The starting design is a 68-residue minibinder that lays two helices and the loop between them against a mostly helical surface of an HPt domain-containing protein from Anaerofustis stercorihominis. All structures and effects described here come from a structural model, so they are plausible predictions that no experiment has checked.

Target sequence: MNGVLNELNENGVDIKSVIERFAGNEGLCTKFILKFVDDKSFNEAKEALNEKDFEKVLVGVHTLKGVSANLGMTDLYKECDNVVIKIRANDHEIEKDMQKIEDEYDRIVNIIKKYK

Starting binder sequence: MDEKTLRRLLRRQIDFNVAGDGPFNSSSIPEEGGEREDLRAFLFEMFEDVADEDILEAVLDELLDEAF

The binder's first helix runs past the target's E20, R21, F22 and N70, and its central loop lies over the target's K65, G66 and A69. The second helix and the loop after it bring hydrophobic side chains to the target's F22, L28 and F32. Each step makes replacements in the binder and is compared with the baseline, the best design so far.

## Step 1: R12Q + F16Q + D49H

Binder R12 hydrogen-bonds to the backbone of target E20, F16 rests on target R21, A69 and N70, and D49 forms a salt bridge with target K35. Replacing all three is predicted to weaken binding greatly. The model finds no reliable placement, perhaps because an aromatic face and two charges disappear together.

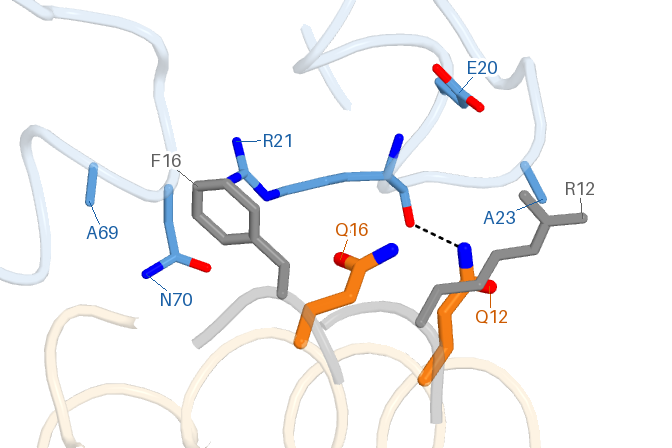
F16Q and R12Q near target E20, R21, A69 and N70, with old side chains gray, new ones orange and target residues blue. Each close-up shows one of several predicted models, with close polar atoms joined by dashes; a bond that most other predictions lack is treated as absent in the text.

## Step 2: R12E + F16A + M46F

Binder R12 and F16 change again, along with M46, which lies against target F22 and F32. The variant ranks far worse, and its position is uncertain. Glutamate near target E20 could be repelled, alanine offers little surface, and a rigid ring may not fit where methionine bends.

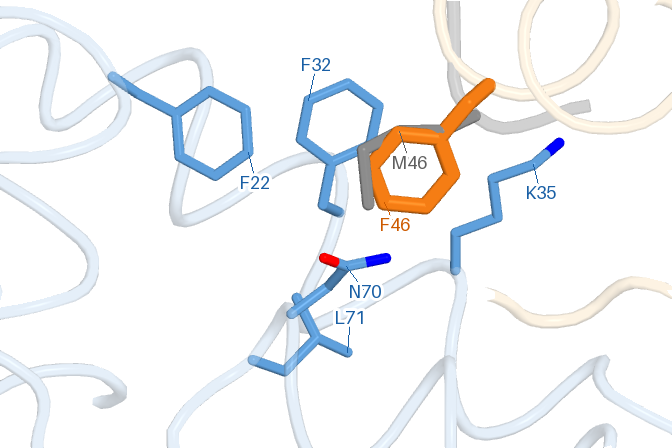
M46F among target F22, F32, K35, N70 and L71.

## Step 3: F24T + M46T + V50Y

Binder F24 covers target G66, M46 meets target F22 and F32, and V50 touches target L28 and K31. This combination is much less likely to bind, by the model, and has no dependable pose. The two threonines probably supply too little nonpolar surface, and the tyrosine cannot be judged separately.

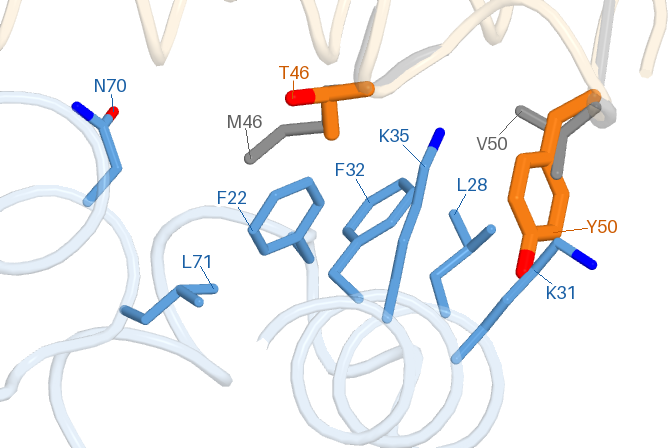
M46T and V50Y laid onto the baseline pose, near target F22, L28, K31 and F32.

## Step 4: Q13K + D38S + D49I

Binder Q13 touches target F22 and hydrogen-bonds to the backbone of target R21. Binder D38 grazes target H62, and D49 pairs with target K35. The replacements are computed to be strongly unfavorable, leaving no credible complex. Adding a positive charge near target R21 while removing the partner of K35 may be the cause.

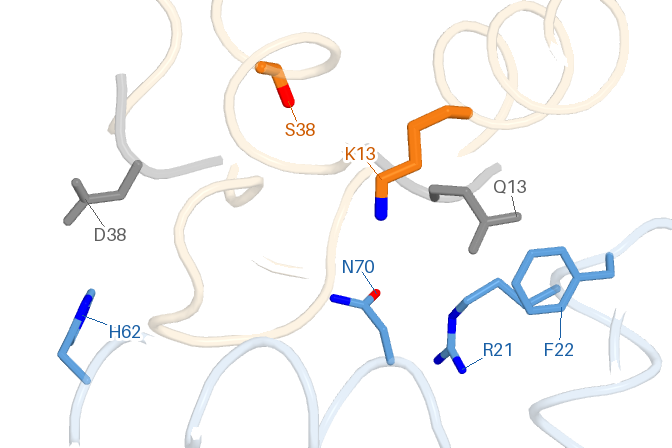
Q13K and D38S with target R21, F22, H62 and N70.

## Step 5: L9V + Q13L + V50F

Binder L9 and Q13 both contact target F22, with Q13 also bonded to the R21 backbone, while V50 meets target L28 and K31. The set is predicted to strengthen binding and becomes the baseline.

V9 touches target F22 and L28, L13 lies against target R21 and F22, and F50 spreads across target K31, F32 and K35. Lysine and arginine have long hydrocarbon stems that can support nonpolar side chains. Such packing likely outweighs the hydrogen bonds lost from binder Q13 and E45.

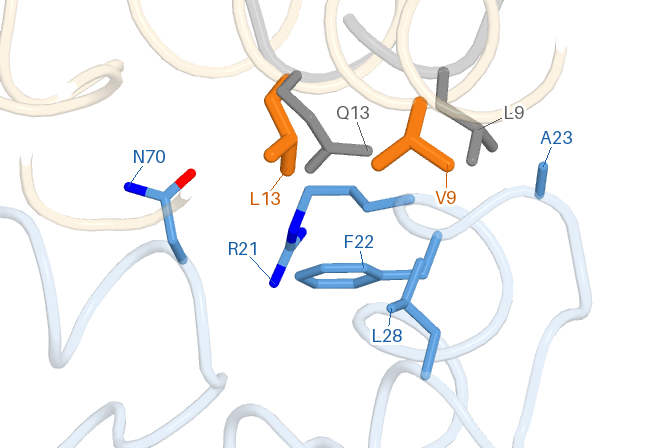
L9V and Q13L beside target R21, F22 and L28.

## Step 6: N17Q + F47Y

Binder N17 hydrogen-bonds to target N70, and F47 sits against target F32. With these modest replacements the design ranks far worse, and the model cannot place it reliably. Glutamine may overshoot its partner, or the tyrosine hydroxyl may be unwelcome in nonpolar surroundings.

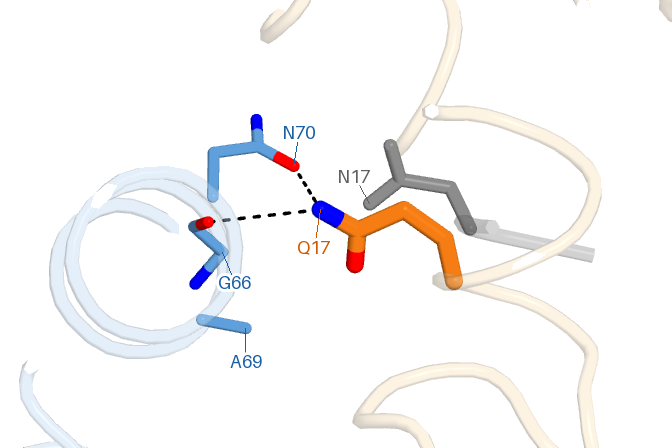
N17Q near target G66, A69 and N70.

## Step 7: E35R + D38T

In the current baseline, neither E35 nor D38 of the binder holds a steady contact with the target. Their replacement is predicted to be helpful, and both changes are kept. R35 and T38 make no lasting contact either, so the contacts do not explain the gain.

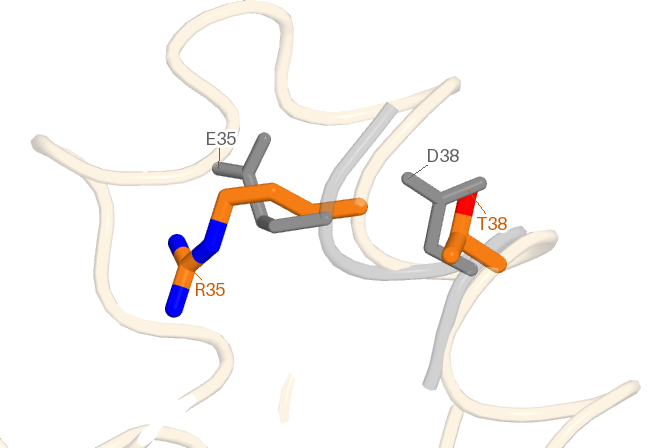
E35R and D38T, with no target residue close enough to be drawn.

## Step 8: R8V + F16Y + S28D

Binder R8 brushes target A23, and F16 rests on target R21, A69 and N70. Binder S28 hydrogen-bonds to target K65 and, through its backbone, to target R88. The variant is more likely to bind, by the model, and becomes the baseline.

V8 remains peripheral, while Y16 keeps the ring's contacts and adds a hydrogen bond to the backbone of target A69. D28 retains the backbone bond, forms salt bridges with target K65 and R88, and hydrogen-bonds to target H62. An acid suits this basic patch and plausibly contributes, though it is not tested alone.

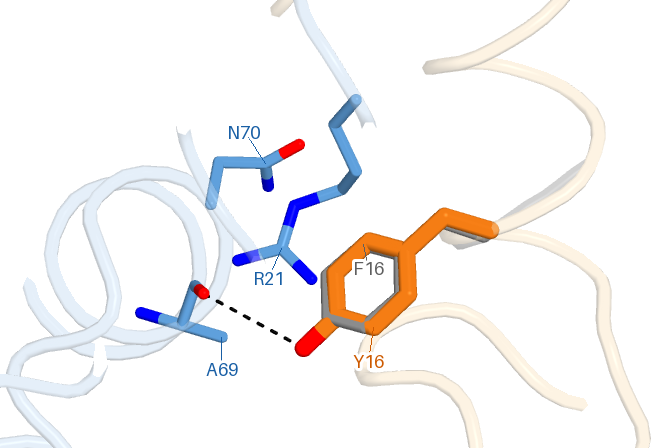
F16Y against target R21, A69 and N70.

## Step 9: R12Y + F42Y

Binder R12 bonds to the backbone of target E20 and touches target R21 and A23, while F42 covers target G66, V67 and N70. The two tyrosines are predicted to weaken binding sharply. The binder shifts, with Y12 bonding to target R21 and N70 and Y42 moving to target F32. The new contacts apparently cannot make up for those given up.

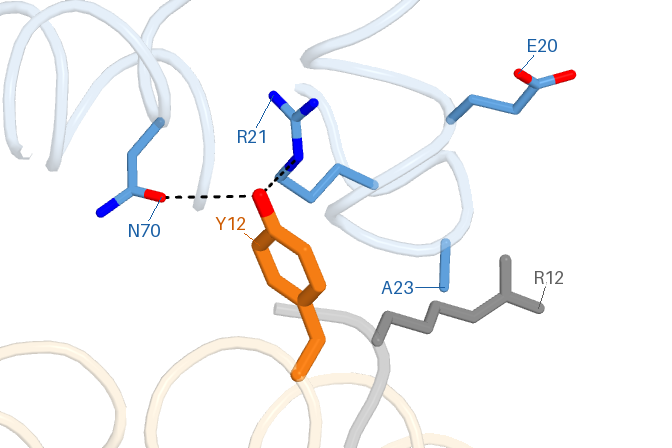
R12Y with target E20, R21, A23 and N70.

## Step 10: V9R + V18R + F50V

Binder V9 touches target F22, V18 has no steady partner, and F50 spans target K31, F32 and K35. The result is computed to be highly unfavorable, with no trustworthy pose. Likely costs are a charge beside target F22 and the loss of the broad ring at binder position 50.

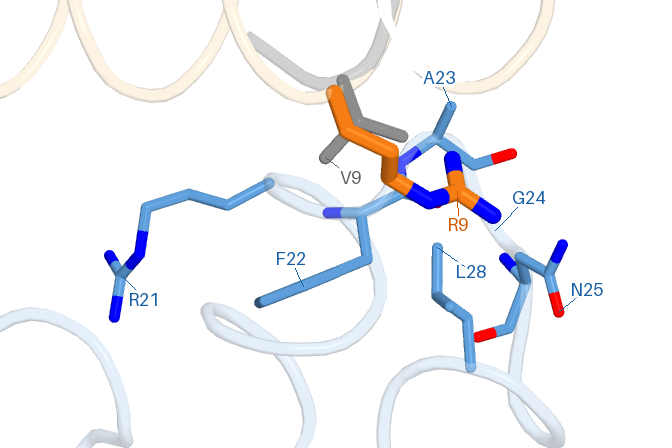
V9R laid onto the baseline pose, near target R21, F22, A23 and L28.

## Step 11: L13M + N17S

Binder L13 lies against target R21 and F22, and N17 hydrogen-bonds to target N70. The pair ranks better and is carried into the baseline.

M13 bridges target F22 and N70, and S17 preserves the hydrogen bond. In the loop, the backbones of binder D21 and P23 gain bonds to target Y77 and K65, respectively. A flexible methionine next to a smaller polar residue may let helix and loop settle together.

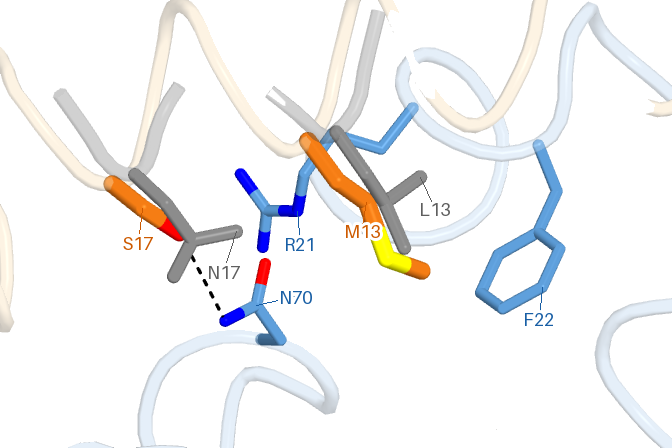
L13M and N17S beside target R21, F22 and N70.

## Step 12: F42L + F47A

Binder F42 covers target G66 and V67, and F47 meets target F32. Removing both rings is predicted to be harmful. L42 and A47 reach the same partners, but probably cover them less fully, and binder D21 loses its bond to target Y77.

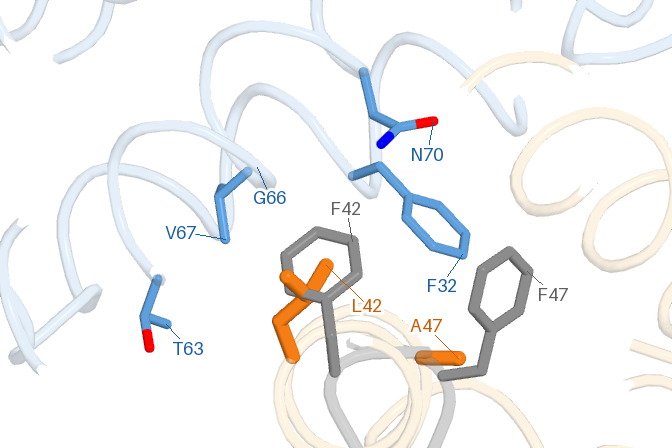
F42L and F47A near target F32, G66 and V67.

## Step 13: V9I + Y16F

Binder V9 touches target F22, while Y16 rests on target R21, A69 and N70 and bonds to the A69 backbone. The replacements are predicted to be harmless but bring no gain, so the baseline stays. I9 and F16 keep the same packing partners, without the hydrogen bond. This suggests that the ring at position 16 matters more than its hydroxyl.

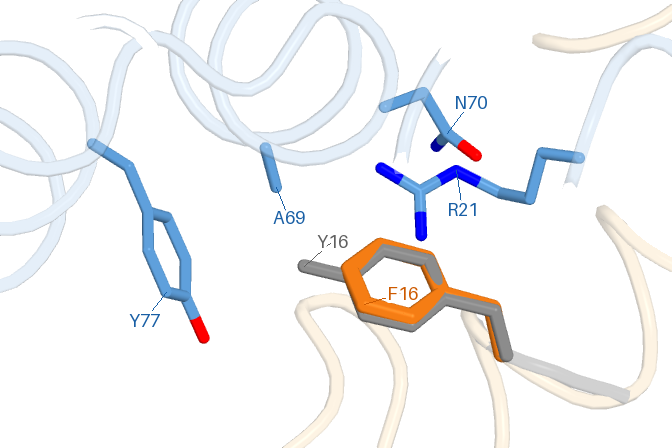
Y16F with target R21, A69, N70 and Y77.

## Step 14: R12K + G22S + D49T

Binder R12 engages target R21 and the E20 backbone, G22 skims target Y77, and D49 pairs with target K35. The variant is far less likely to bind, by the model.

K12 trades the backbone bond for a salt bridge with target E20, T49 touches target K35 without pairing charges, and S22 has no steady contact. Binder S17 and D21 also lose their hydrogen bonds. Keeping a positive charge at position 12 seems insufficient to offset these losses.

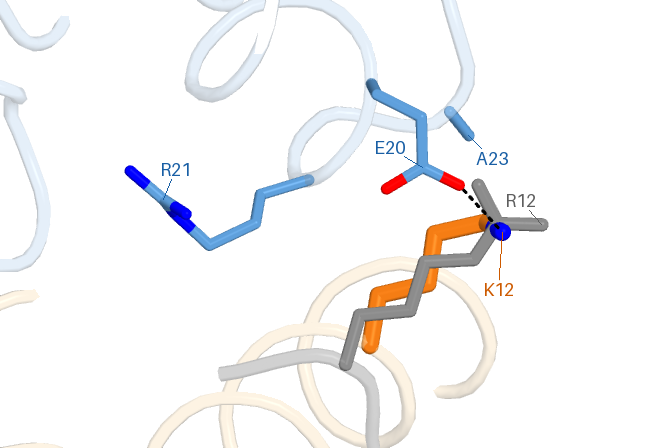
R12K beside target E20, R21 and A23.

## Step 15: V8A + V9I + G22K

Binder V8 and G22 only lightly touch target A23 and Y77, respectively, and V9 meets target F22. The design ranks worse. Those contacts persist, but binder P23 moves its backbone bond from target K65 to H62, and binder D28 comes near the like-charged target D81. Since I9 appears tolerated in step 13, losing the flexible loop glycine is a plausible cause.

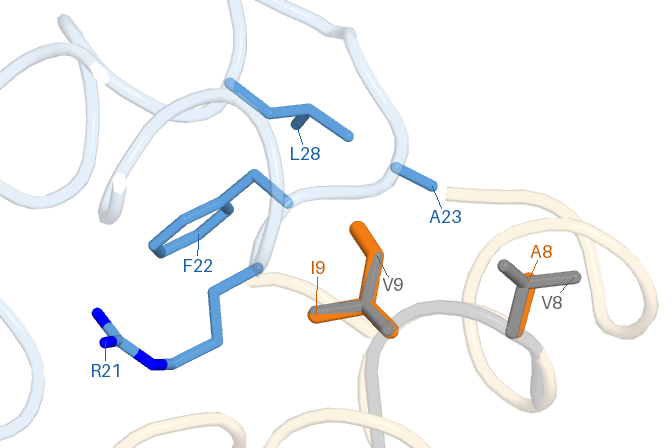
V9I and V8A near target R21, F22, A23 and L28.

## Step 16: R12D + F47L

Binder R12 contacts target R21 and the E20 backbone, and F47 sits against target F32. The pair is predicted to weaken binding substantially. D12 forms a salt bridge with target R21 and L47 touches target L28 and F32, but the binder shifts and its P23 loses contact with target Y77 and its bond to K65. The new charge pair may come at the expense of the overall fit.

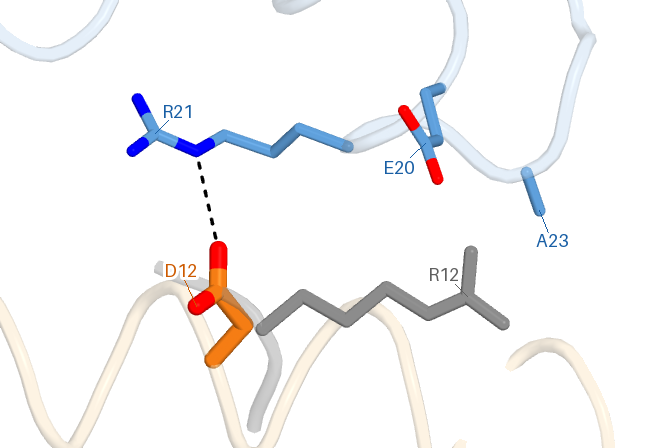
R12D with target E20, R21 and A23.

## Step 17: M13Y + Y16T

Binder M13 bridges target F22 and N70, and Y16 lies over target R21, A69 and N70. These replacements are computed to be very unfavorable, and the placement becomes unreliable. Tyrosine may crowd position 13, while threonine probably cannot cover the surface left by the ring at 16.

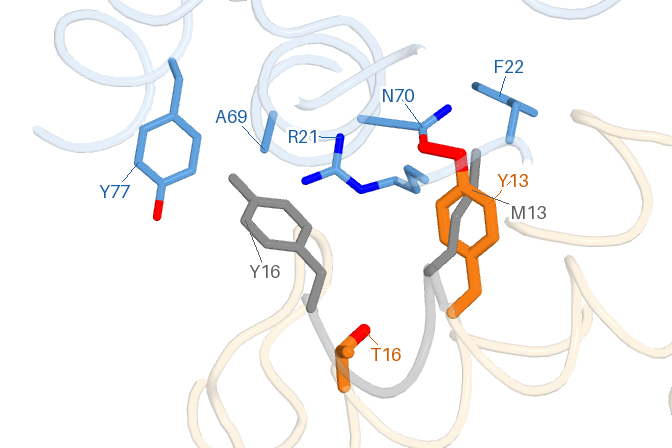
M13Y and Y16T near target R21, F22, A69 and N70.

## What the target favors

The best design is that of step 11, which also carries the replacements from steps 5, 7 and 8. It ranks far better than the start, and its interface is confidently modelled.

Final binder sequence: MDEKTLRVVLRRMIDYSVAGDGPFNSSDIPEEGGRRETLRAFLFEMFEDFADEDILEAVLDELLDEAF

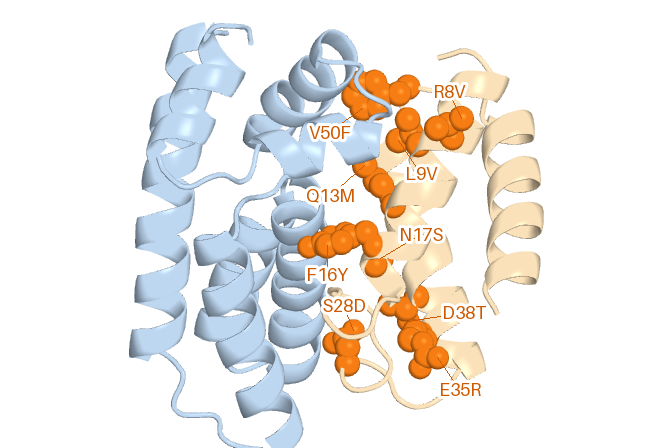
The final complex, with the target pale blue, the binder pale orange and side chains that differ from the start as orange spheres.

Because replacements come in groups, preferences at single positions are inferences. On the binder's first helix, the predictions favor a small or medium aliphatic residue at 9 and methionine at 13 against target F22. They also favor phenylalanine or tyrosine at 16, and a short hydrogen-bonding side chain at 17 for target N70. Arginine at 12 reaches the backbone of target E20, and every variant without it ranks far worse.

In the binder's central loop, the model favors G22, P23 and F24, with aspartate at 28 facing target H62, K65 and R88. Further along, it favors F42 over target G66 and V67, and M46, F47 and F50 around target F32, with D49 paired to target K35.

The changes to avoid, by these predictions, are shrinking the interface rings, adding hydroxyls at binder positions 42 and 47, placing positive charges at 9 or 13, and giving up the acid at 49. A new salt bridge that displaces the existing packing and backbone bonds appears to be a poor trade.